Mutations in a minibinder designed against a Pseudomonas tail fiber assembly protein

The starting design was an 82-residue minibinder that laid its second strand alongside a strand of the target, a tail fiber assembly protein from Pseudomonas, with its first strand and second helix making further contacts. All structures and binding outcomes described here came from calculation, and none was measured experimentally.

Target sequence: MKFYGNPEQPTAIYSYEADGSADWVIPKSYVLLDEAGYNAIRAIQAAENALTPEQLIAAALADRDNLLATAALRIAPLQDAVDLDEATPEDIANLKLWKQYRIALNRLEQQTAYPTTINWPVAPN

Starting design: SRRREREEIKRLIQEAIDRSLESIARSLGVKVESSEDVSVEVGPDFEPAIQHKNVDADDAEPLYRAIRIMARRIVREYRRRR

Predicted starting complex, target first:
């Protein structure tokens, strides 16, 4: 395949059969790309598709809130069992693990590479 | 008219791309975001010419071959009935 740029859409790349069979459909304004030209446009595309720090934070907080909701559903019956003196030793241990998980979720912003890289805590079984 | 036939073949090929591109791309393990990123023209000799937009360099050749096979089959079947 051979690759062409369009000066009027400078971040677009078009590809055609290298054997010349499709050359008659290639607009005259299109410019054949060498490897350096192809890679330059791909780098611009990648930069334009990169999320801003604000977008990364918003996505992380949405994911966190979903995990917090799950943790709340798991904690509630364990806490009820403790409150009613019906908890088993496993219930007490699991309650502690879920509460530790919830604390870690509320401390994501304290991680060194936040929000670019997030080490998500692992949910208890 | 040959011009009318070429336009009808083009339409048939483009409809086939629209219906099958997602399945073809999945089968090949290639990325294509929209059927609008793959287009065809039909020349005076009824040979299809295929354009890809923003298809990764590693994916372009296998995708082109799959689309060309389908397009040539459609041309052959159309012309056999005429």
């Amino acid at each position: 395949m051979k690759f062409y740029g369009n000066p009027e859409q400078p971040t677009a790349i078009y590809s055609y059969e290298a054997d010349g069979s499709a050359d008659w459909v290639i607009p005259k304004s299109y410019v054949l790309l060498d490897e350096a030209g192809y890679n330059a446009i791909r780098a611009i595309q990648a930069a334009e598709n990169a999320l801003t720090p604000e977008q990364l934070i918003a996505a992380a907080l949405a994911d966190r809130d979903n995990l917090l909701a799950t943790a709340a559903l798991r904690i509630a019956p364990l806490q009820d069992a403790v409150d009613l003196d019906e908890a088993t030793p496993e219930d007490i241990a699991n309650l502690k693990l879920w509460k530790q998980y919830r604390i870690a979720l509320n401390r994501l912003e304290q991680q060194t590479a936040y929000p670019t890289t997030i080490n998500w805590p692992v949910a208890p079984n | 008219s040959r011009r009318r036939e070429r336009e009808e073949i083009k339409r048939l090929i483009q409809e086939a791309i629209d219906r099958s591109l997602e399945s073809i791309a999945r089968s090949l393990g290639v990325k294509v975001e929209s059927s609008e990123d793959v287009s065809v023209e039909v020349g005076p000799d009824f040979e299809p010419a295929i354009q890809h937009k923003n298809v990764d360099a590693d994916d372009a050749e296998p995708l082109y071959r799959a689309i060309r096979i389908m397009a040539r089959r459609i041309v052959r079947e159309y012309r056999r009935r005429r």

The backbones of binder H52 and N54 hydrogen-bonded to those of target S15 and I13, and binder Q51 and K53 lay against target Y14. Q51 also packed against target Y16 and hydrogen-bonded to it. Binder E41 and A49 met the target's helical W24 and V25. From the second helix, A57 and A60 covered a patch formed by target M1, F3 and Y38, while Y64 reached target M1 and E17. Each step was compared with the parent sequence, the best design up to that point.

In the first step, Y64→F decreased predicted affinity. Phenylalanine still lay against target M1 and E17, but without the tyrosine hydroxyl it could not hydrogen-bond to E17. That loss probably outweighed new backbone hydrogen bonds from binder H52 and N54 to target S15 and R42. Tyrosine was retained.

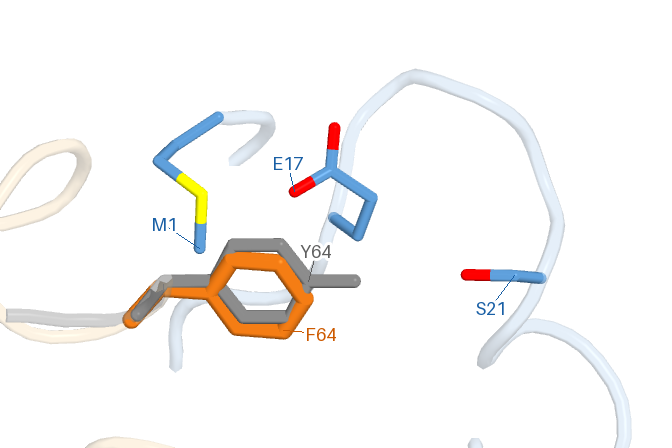
Y64→F near target M1, E17 and S21, with the old side chain in gray, the new one in orange and target residues in blue. Throughout, dashed lines are the polar contacts of just the one model drawn; some don't hold up in repeat predictions, and the text doesn't count them.

K53→D + N54→Q + A60→G was disfavored by the calculation. The binder shifted to a different pose, in which D53 had no lasting contact, Q54 only grazed target S15 and G60 had left target M1 and F3. The hydrogen bonds from N54 to target I13 and Q45 were gone. Any of the three mutations could have caused the shift, and none was kept.

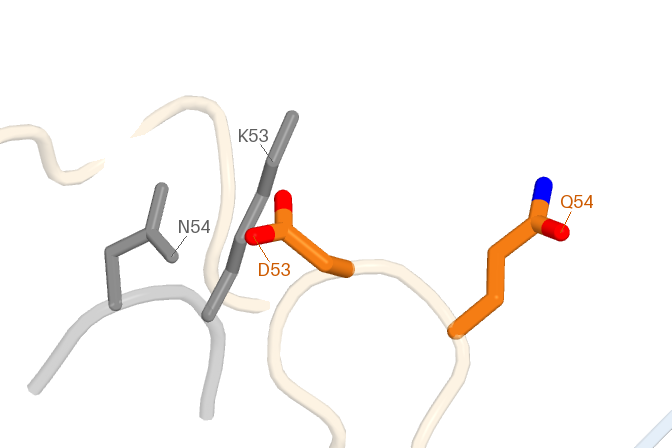
N54→Q and K53→D, with the old binder laid onto the new pose and no target residue close enough to draw.

With E41→S + A49→V + A60→P, predicted affinity fell sharply, and the binder could not be placed reliably. E41 and A49 had shared target W24 and V25, where serine offers less surface and valine may be too bulky. Proline could also have distorted the helix facing target M1 and F3. The set was discarded.

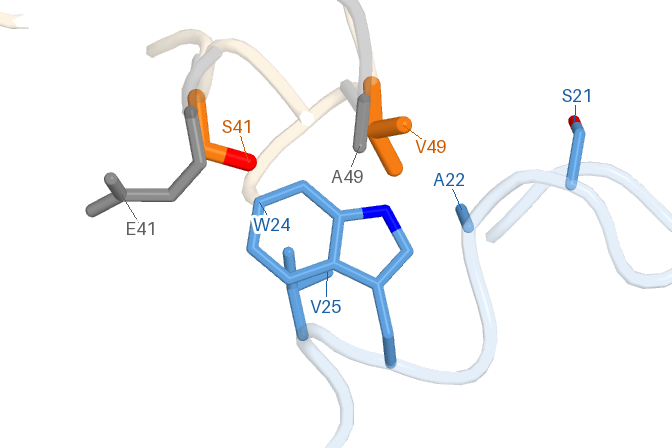
A49→V and E41→S laid onto the earlier design's pose, beside target S21, A22, W24 and V25.

Q51→N alone was strongly disfavored by the calculation and left no dependable pose. Asparagine keeps the amide but is one methylene shorter, so it probably could not both lie along target Y14 and Y16 and hydrogen-bond to Y16. Glutamine stayed.

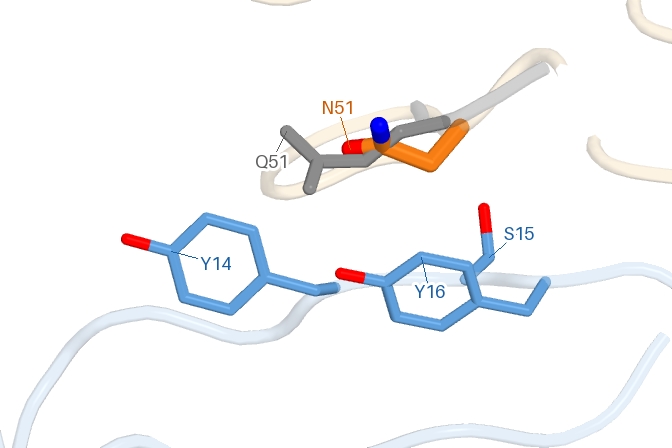
Q51→N with target Y14, S15 and Y16.

The next step, H52→L + A57→M + P62→K, increased predicted affinity. L52 preserved the backbone pairing with target S15, and M57 kept the packing on target F3 and Y38 and the backbone hydrogen bond to Y38. Position 62 made no lasting contact before or after. Methionine may have filled the aromatic patch better, or removing proline may have steadied the helix, but the contacts did not distinguish these possibilities. This variant became the parent sequence.

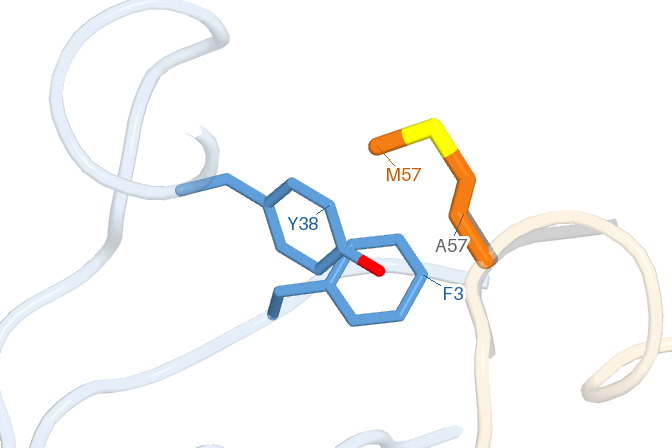
A57→M with target F3 and Y38.

D45→E left predicted affinity essentially unchanged. Neither residue in this binder loop engaged the target steadily, and the charge was conserved. The mutation was not carried forward.

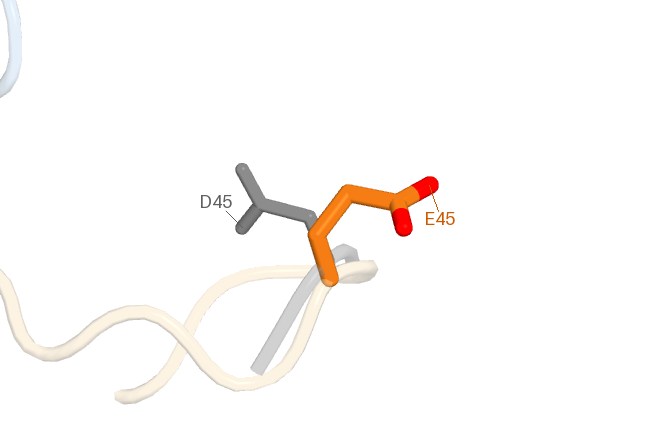
D45→E, with no target residue close enough to draw.

L52→A + V55→M + A60→E caused a large decrease in predicted affinity. A52 still paired with target S15, and new bonds linked the M55 backbone to target R42, E60 to target S15 and binder R68 to target E17. However, binder D56 lost the salt bridge to target R42 that it made in the parent, and M57 lost its backbone hydrogen bond to target Y38. A carboxylate against the nonpolar target M1 may also have been costly. The parent sequence was retained.

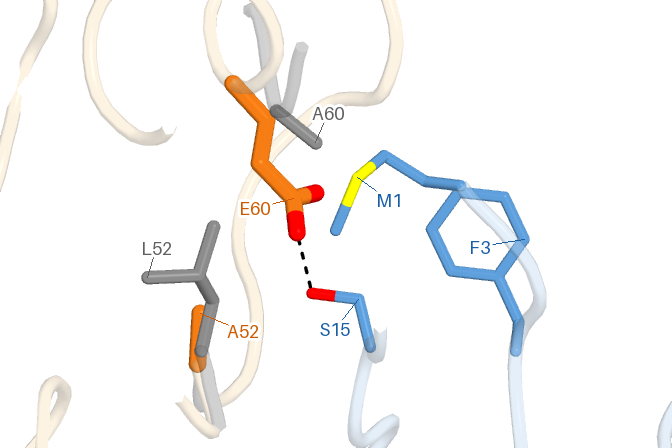
L52→A and A60→E with target M1, F3 and S15.

The calculation strongly disfavored Q51→V. Valine still touched target Y16 but gave up the hydrogen bond to it and the packing on target Y14, and a new contact between binder L52 and target S15 did not compensate. As with asparagine, a shorter side chain appeared unable to span the two tyrosines, and it was dropped.

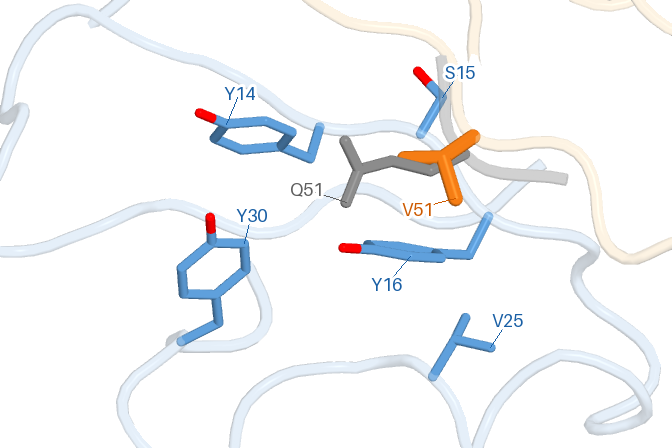
Q51→V with target Y14, S15, Y16, V25 and Y30.

Predicted affinity decreased with E41→M + I50→V + M57→F. M41 still met target W24 and V25, V50 remained in marginal contact with target S15 and Y16, and F57 reproduced the contacts of methionine with target F3 and Y38. The contacts did not explain the decrease, and the mutations were set aside.

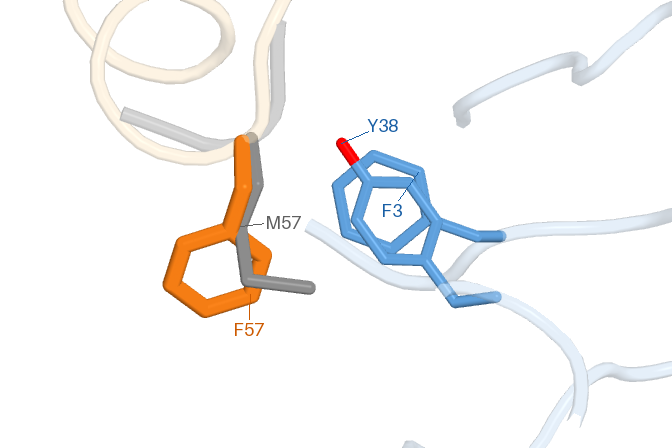
M57→F with target F3 and Y38.

E41→Q + Q51→M + Y64→V was also disfavored by the calculation. All three positions kept their packing partners, but M51 could not hydrogen-bond to target Y16, nor V64 to target E17. These losses plausibly outweighed the packing and salt bridge that binder R68 gained with E17. The parent sequence stood.

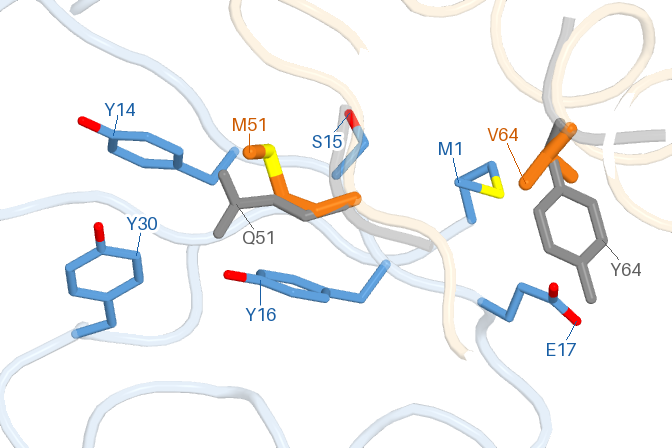
Q51→M and Y64→V with target M1, Y14, S15, Y16, E17 and Y30.

E41→D + K53→L + Y64→F was favored by the calculation. D41 touched only target W24 in this model, while L53 extended its packing from target Y14 to A12. F64 lay against target S15 and Y16 as well as M1 and E17, and binder R68 formed a salt bridge with E17. Broader nonpolar packing, with arginine replacing the tyrosine hydroxyl as the partner of E17, may explain the gain. Because Y64→F alone had lowered predicted affinity in the starting design, either its effect depended on context or the other mutations offset it. All three entered the parent sequence.

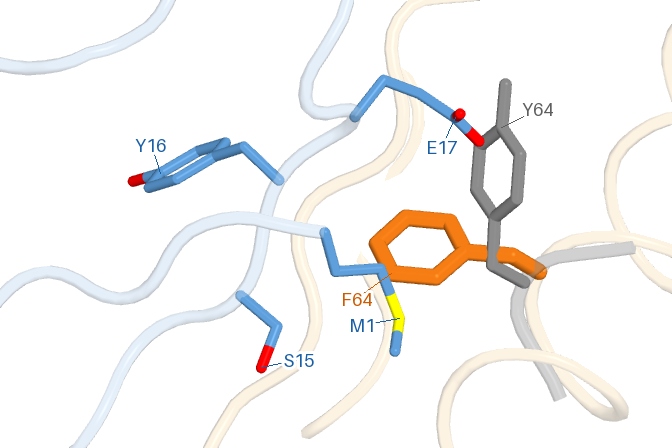
Y64→F with target M1, S15, Y16 and E17.

V42→I + A49→R + L52→R lowered predicted affinity greatly, and no reliable pose emerged. A49 had nestled against target A22, W24 and V25, a nonpolar site that seems ill suited to a long, charged arginine. V42 had only brushed target W24, and L52 had paired with target S15 through its backbone, but either mutation could have disturbed the binder's own strands. None was kept.

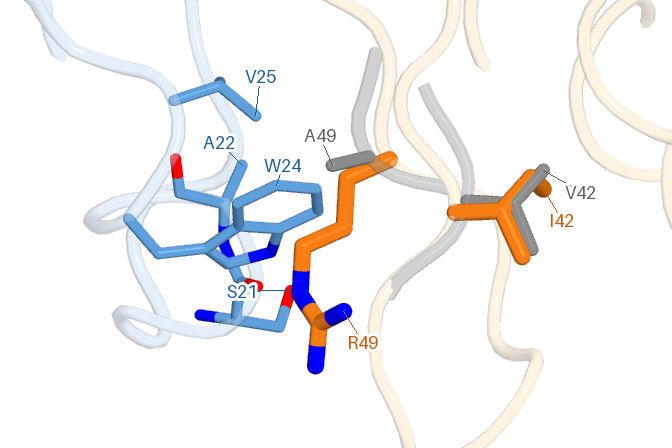
A49→R and V42→I laid onto the earlier design's pose, beside target S21, A22, W24 and V25.

D56→N + E61→L + R68→Y was heavily disfavored by the calculation, leaving the binder's placement uncertain. The mutations removed the charges behind the salt bridges from D56 to target R42 and from R68 to target E17. This seemed a likelier cause than the change at E61, which had scarcely reached target M1. The set was rejected.

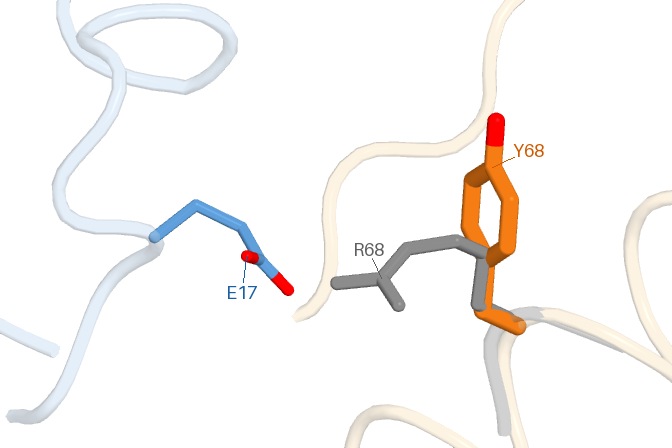
R68→Y laid onto the earlier design's pose, beside target E17.

A steep drop in predicted affinity followed N54→F + D56→Y + M57→L, again without a trustworthy pose. N54 had hydrogen-bonded to the backbone of target T11 and I13 and to Q45, a polar role that a phenyl ring cannot fill. Tyrosine could not replace the salt bridge to target R42, and leucine may have fitted target F3 and Y38 differently. The parent sequence was unchanged.

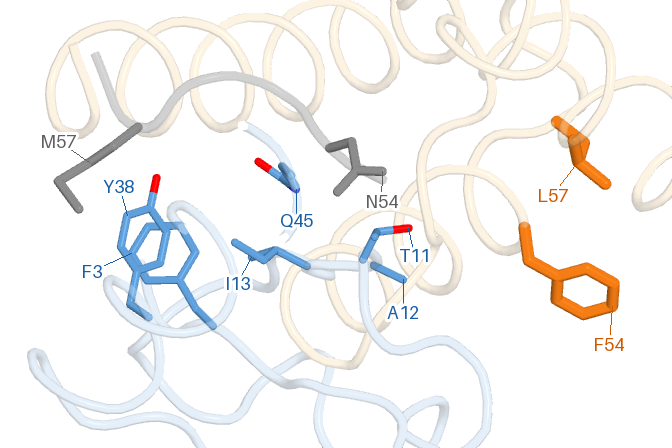
N54→F and M57→L laid onto the earlier design's pose, beside target F3, T11, A12, I13, Y38 and Q45.

R73→E increased predicted affinity. Neither residue made lasting contact with the target, so the interface offered no explanation. Glutamate may have eased repulsion within the binder's arginine-rich second helix. The mutation joined the parent sequence.

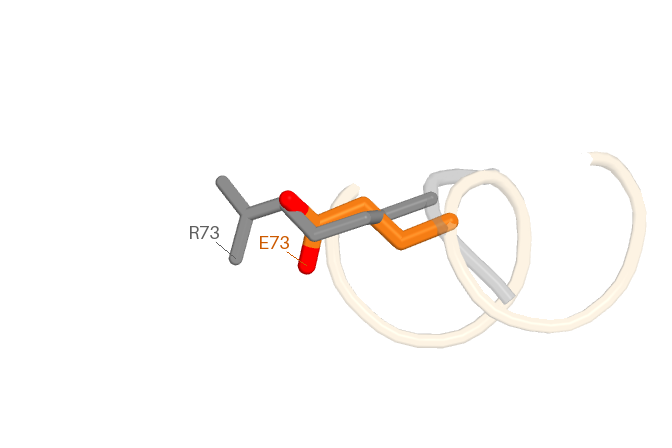
R73→E, with no target residue close enough to draw.

For D41→E + L53→E + M57→A, predicted affinity decreased markedly. E41 met target W24 and V25, as D41 by then also did. A57 still touched target F3 and Y38 and hydrogen-bonded to Y38 through its backbone, but E53 lost target A12 and binder A60 lost target M1. Thinner nonpolar packing was a plausible cause, although no single mutation could be blamed. These changes were discarded.

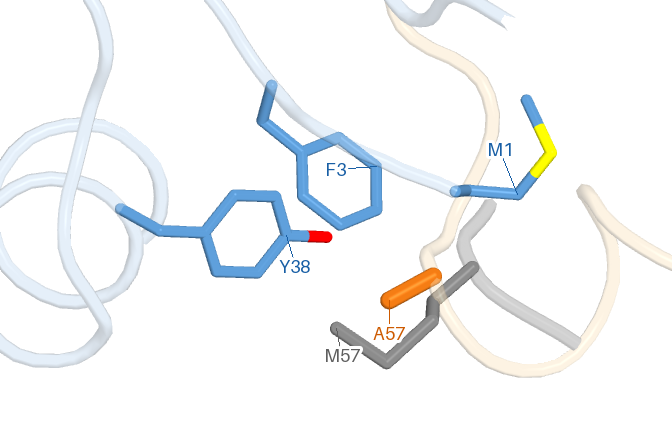
M57→A with target M1, F3 and Y38.

The calculation strongly disfavored V42→R + Q51→N + F64→R and gave no credible pose. Q51→N had done the same alone in the starting design and may have sufficed here. The set also replaced the ring lying against target M1, S15, Y16 and E17 and introduced a charge near target W24. It was not adopted.

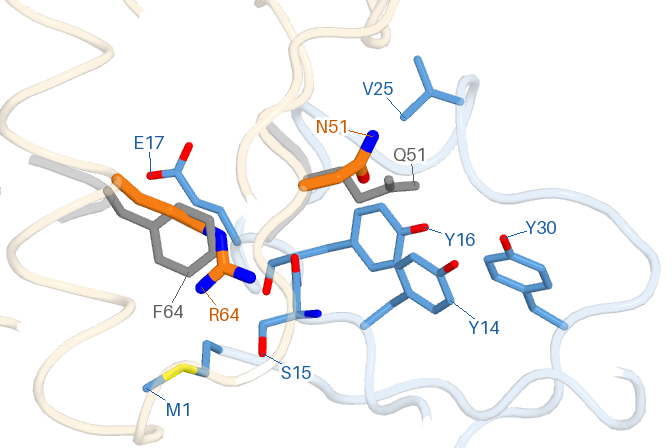
F64→R and Q51→N laid onto the earlier design's pose, beside target M1, Y14, S15, Y16, E17, V25 and Y30.

L53→M + A60→R + F64→Y produced a large fall in predicted affinity, with no well-defined pose. Methionine remained nonpolar at the position facing target A12 and Y14, and tyrosine at 64 had been accommodated in earlier parents. Suspicion therefore fell mainly on the bulky arginine that replaced A60 against target M1, though it was not tested alone. The parent sequence was retained.

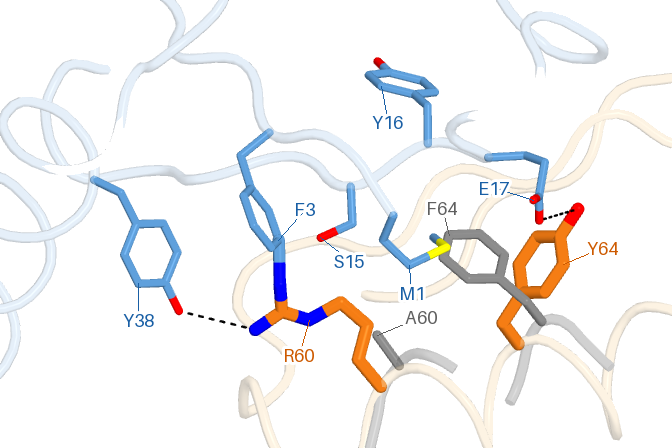
F64→Y and A60→R with target M1, F3, S15, Y16, E17 and Y38.

The best design overall carried E41→D + H52→L + K53→L + A57→M + P62→K + Y64→F + R73→E. Its predicted affinity was far higher than that of the starting design, and its interface was modelled with confidence.

Final design: SRRREREEIKRLIQEAIDRSLESIARSLGVKVESSEDVSVDVGPDFEPAIQLLNVDMDDAEKLFRAIRIMAREIVREYRRRR

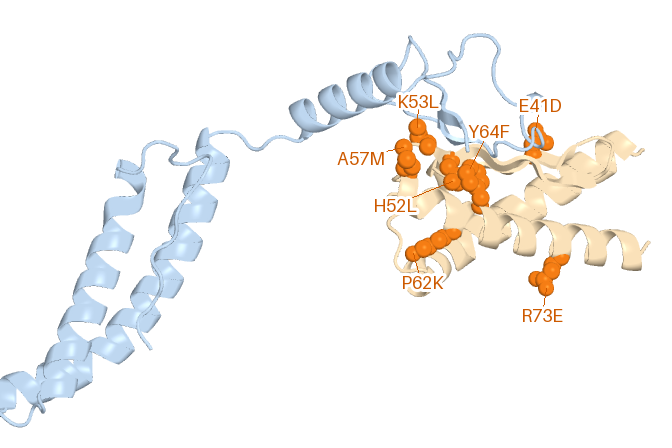
The whole final complex, with the target in pale blue, the binder in pale orange and side chains that differ from the start as orange spheres.

The predictions favored a binder whose backbone at positions 52 and 54 paired with target S15 and I13. The clearest side-chain requirement was glutamine at 51, long enough to span target Y14 and Y16 and able to hydrogen-bond to Y16. The other interface preferences rested mostly on combined mutations and were less certain. They included asparagine at 54 for target T11, I13 and Q45, aspartate at 56 for target R42, and arginine at 68 for target E17. Packing came from leucine at 53 on target A12 and Y14, methionine at 57 on target F3 and Y38, and an aromatic ring at 64 beside target M1 and E17. Position 41 stayed acidic against target W24 and V25, and alanine suited both 49, on the same patch, and 60, on target M1.

The calculations argued against shortening residue 51 or removing its amide, replacing N54, neutralizing D56 or R68, making residue 53 acidic, and putting larger or charged side chains at 49 or 60. Extra polar contacts did not by themselves raise predicted affinity, and the favored variants all preserved the strand pairing and the packing on either side of it.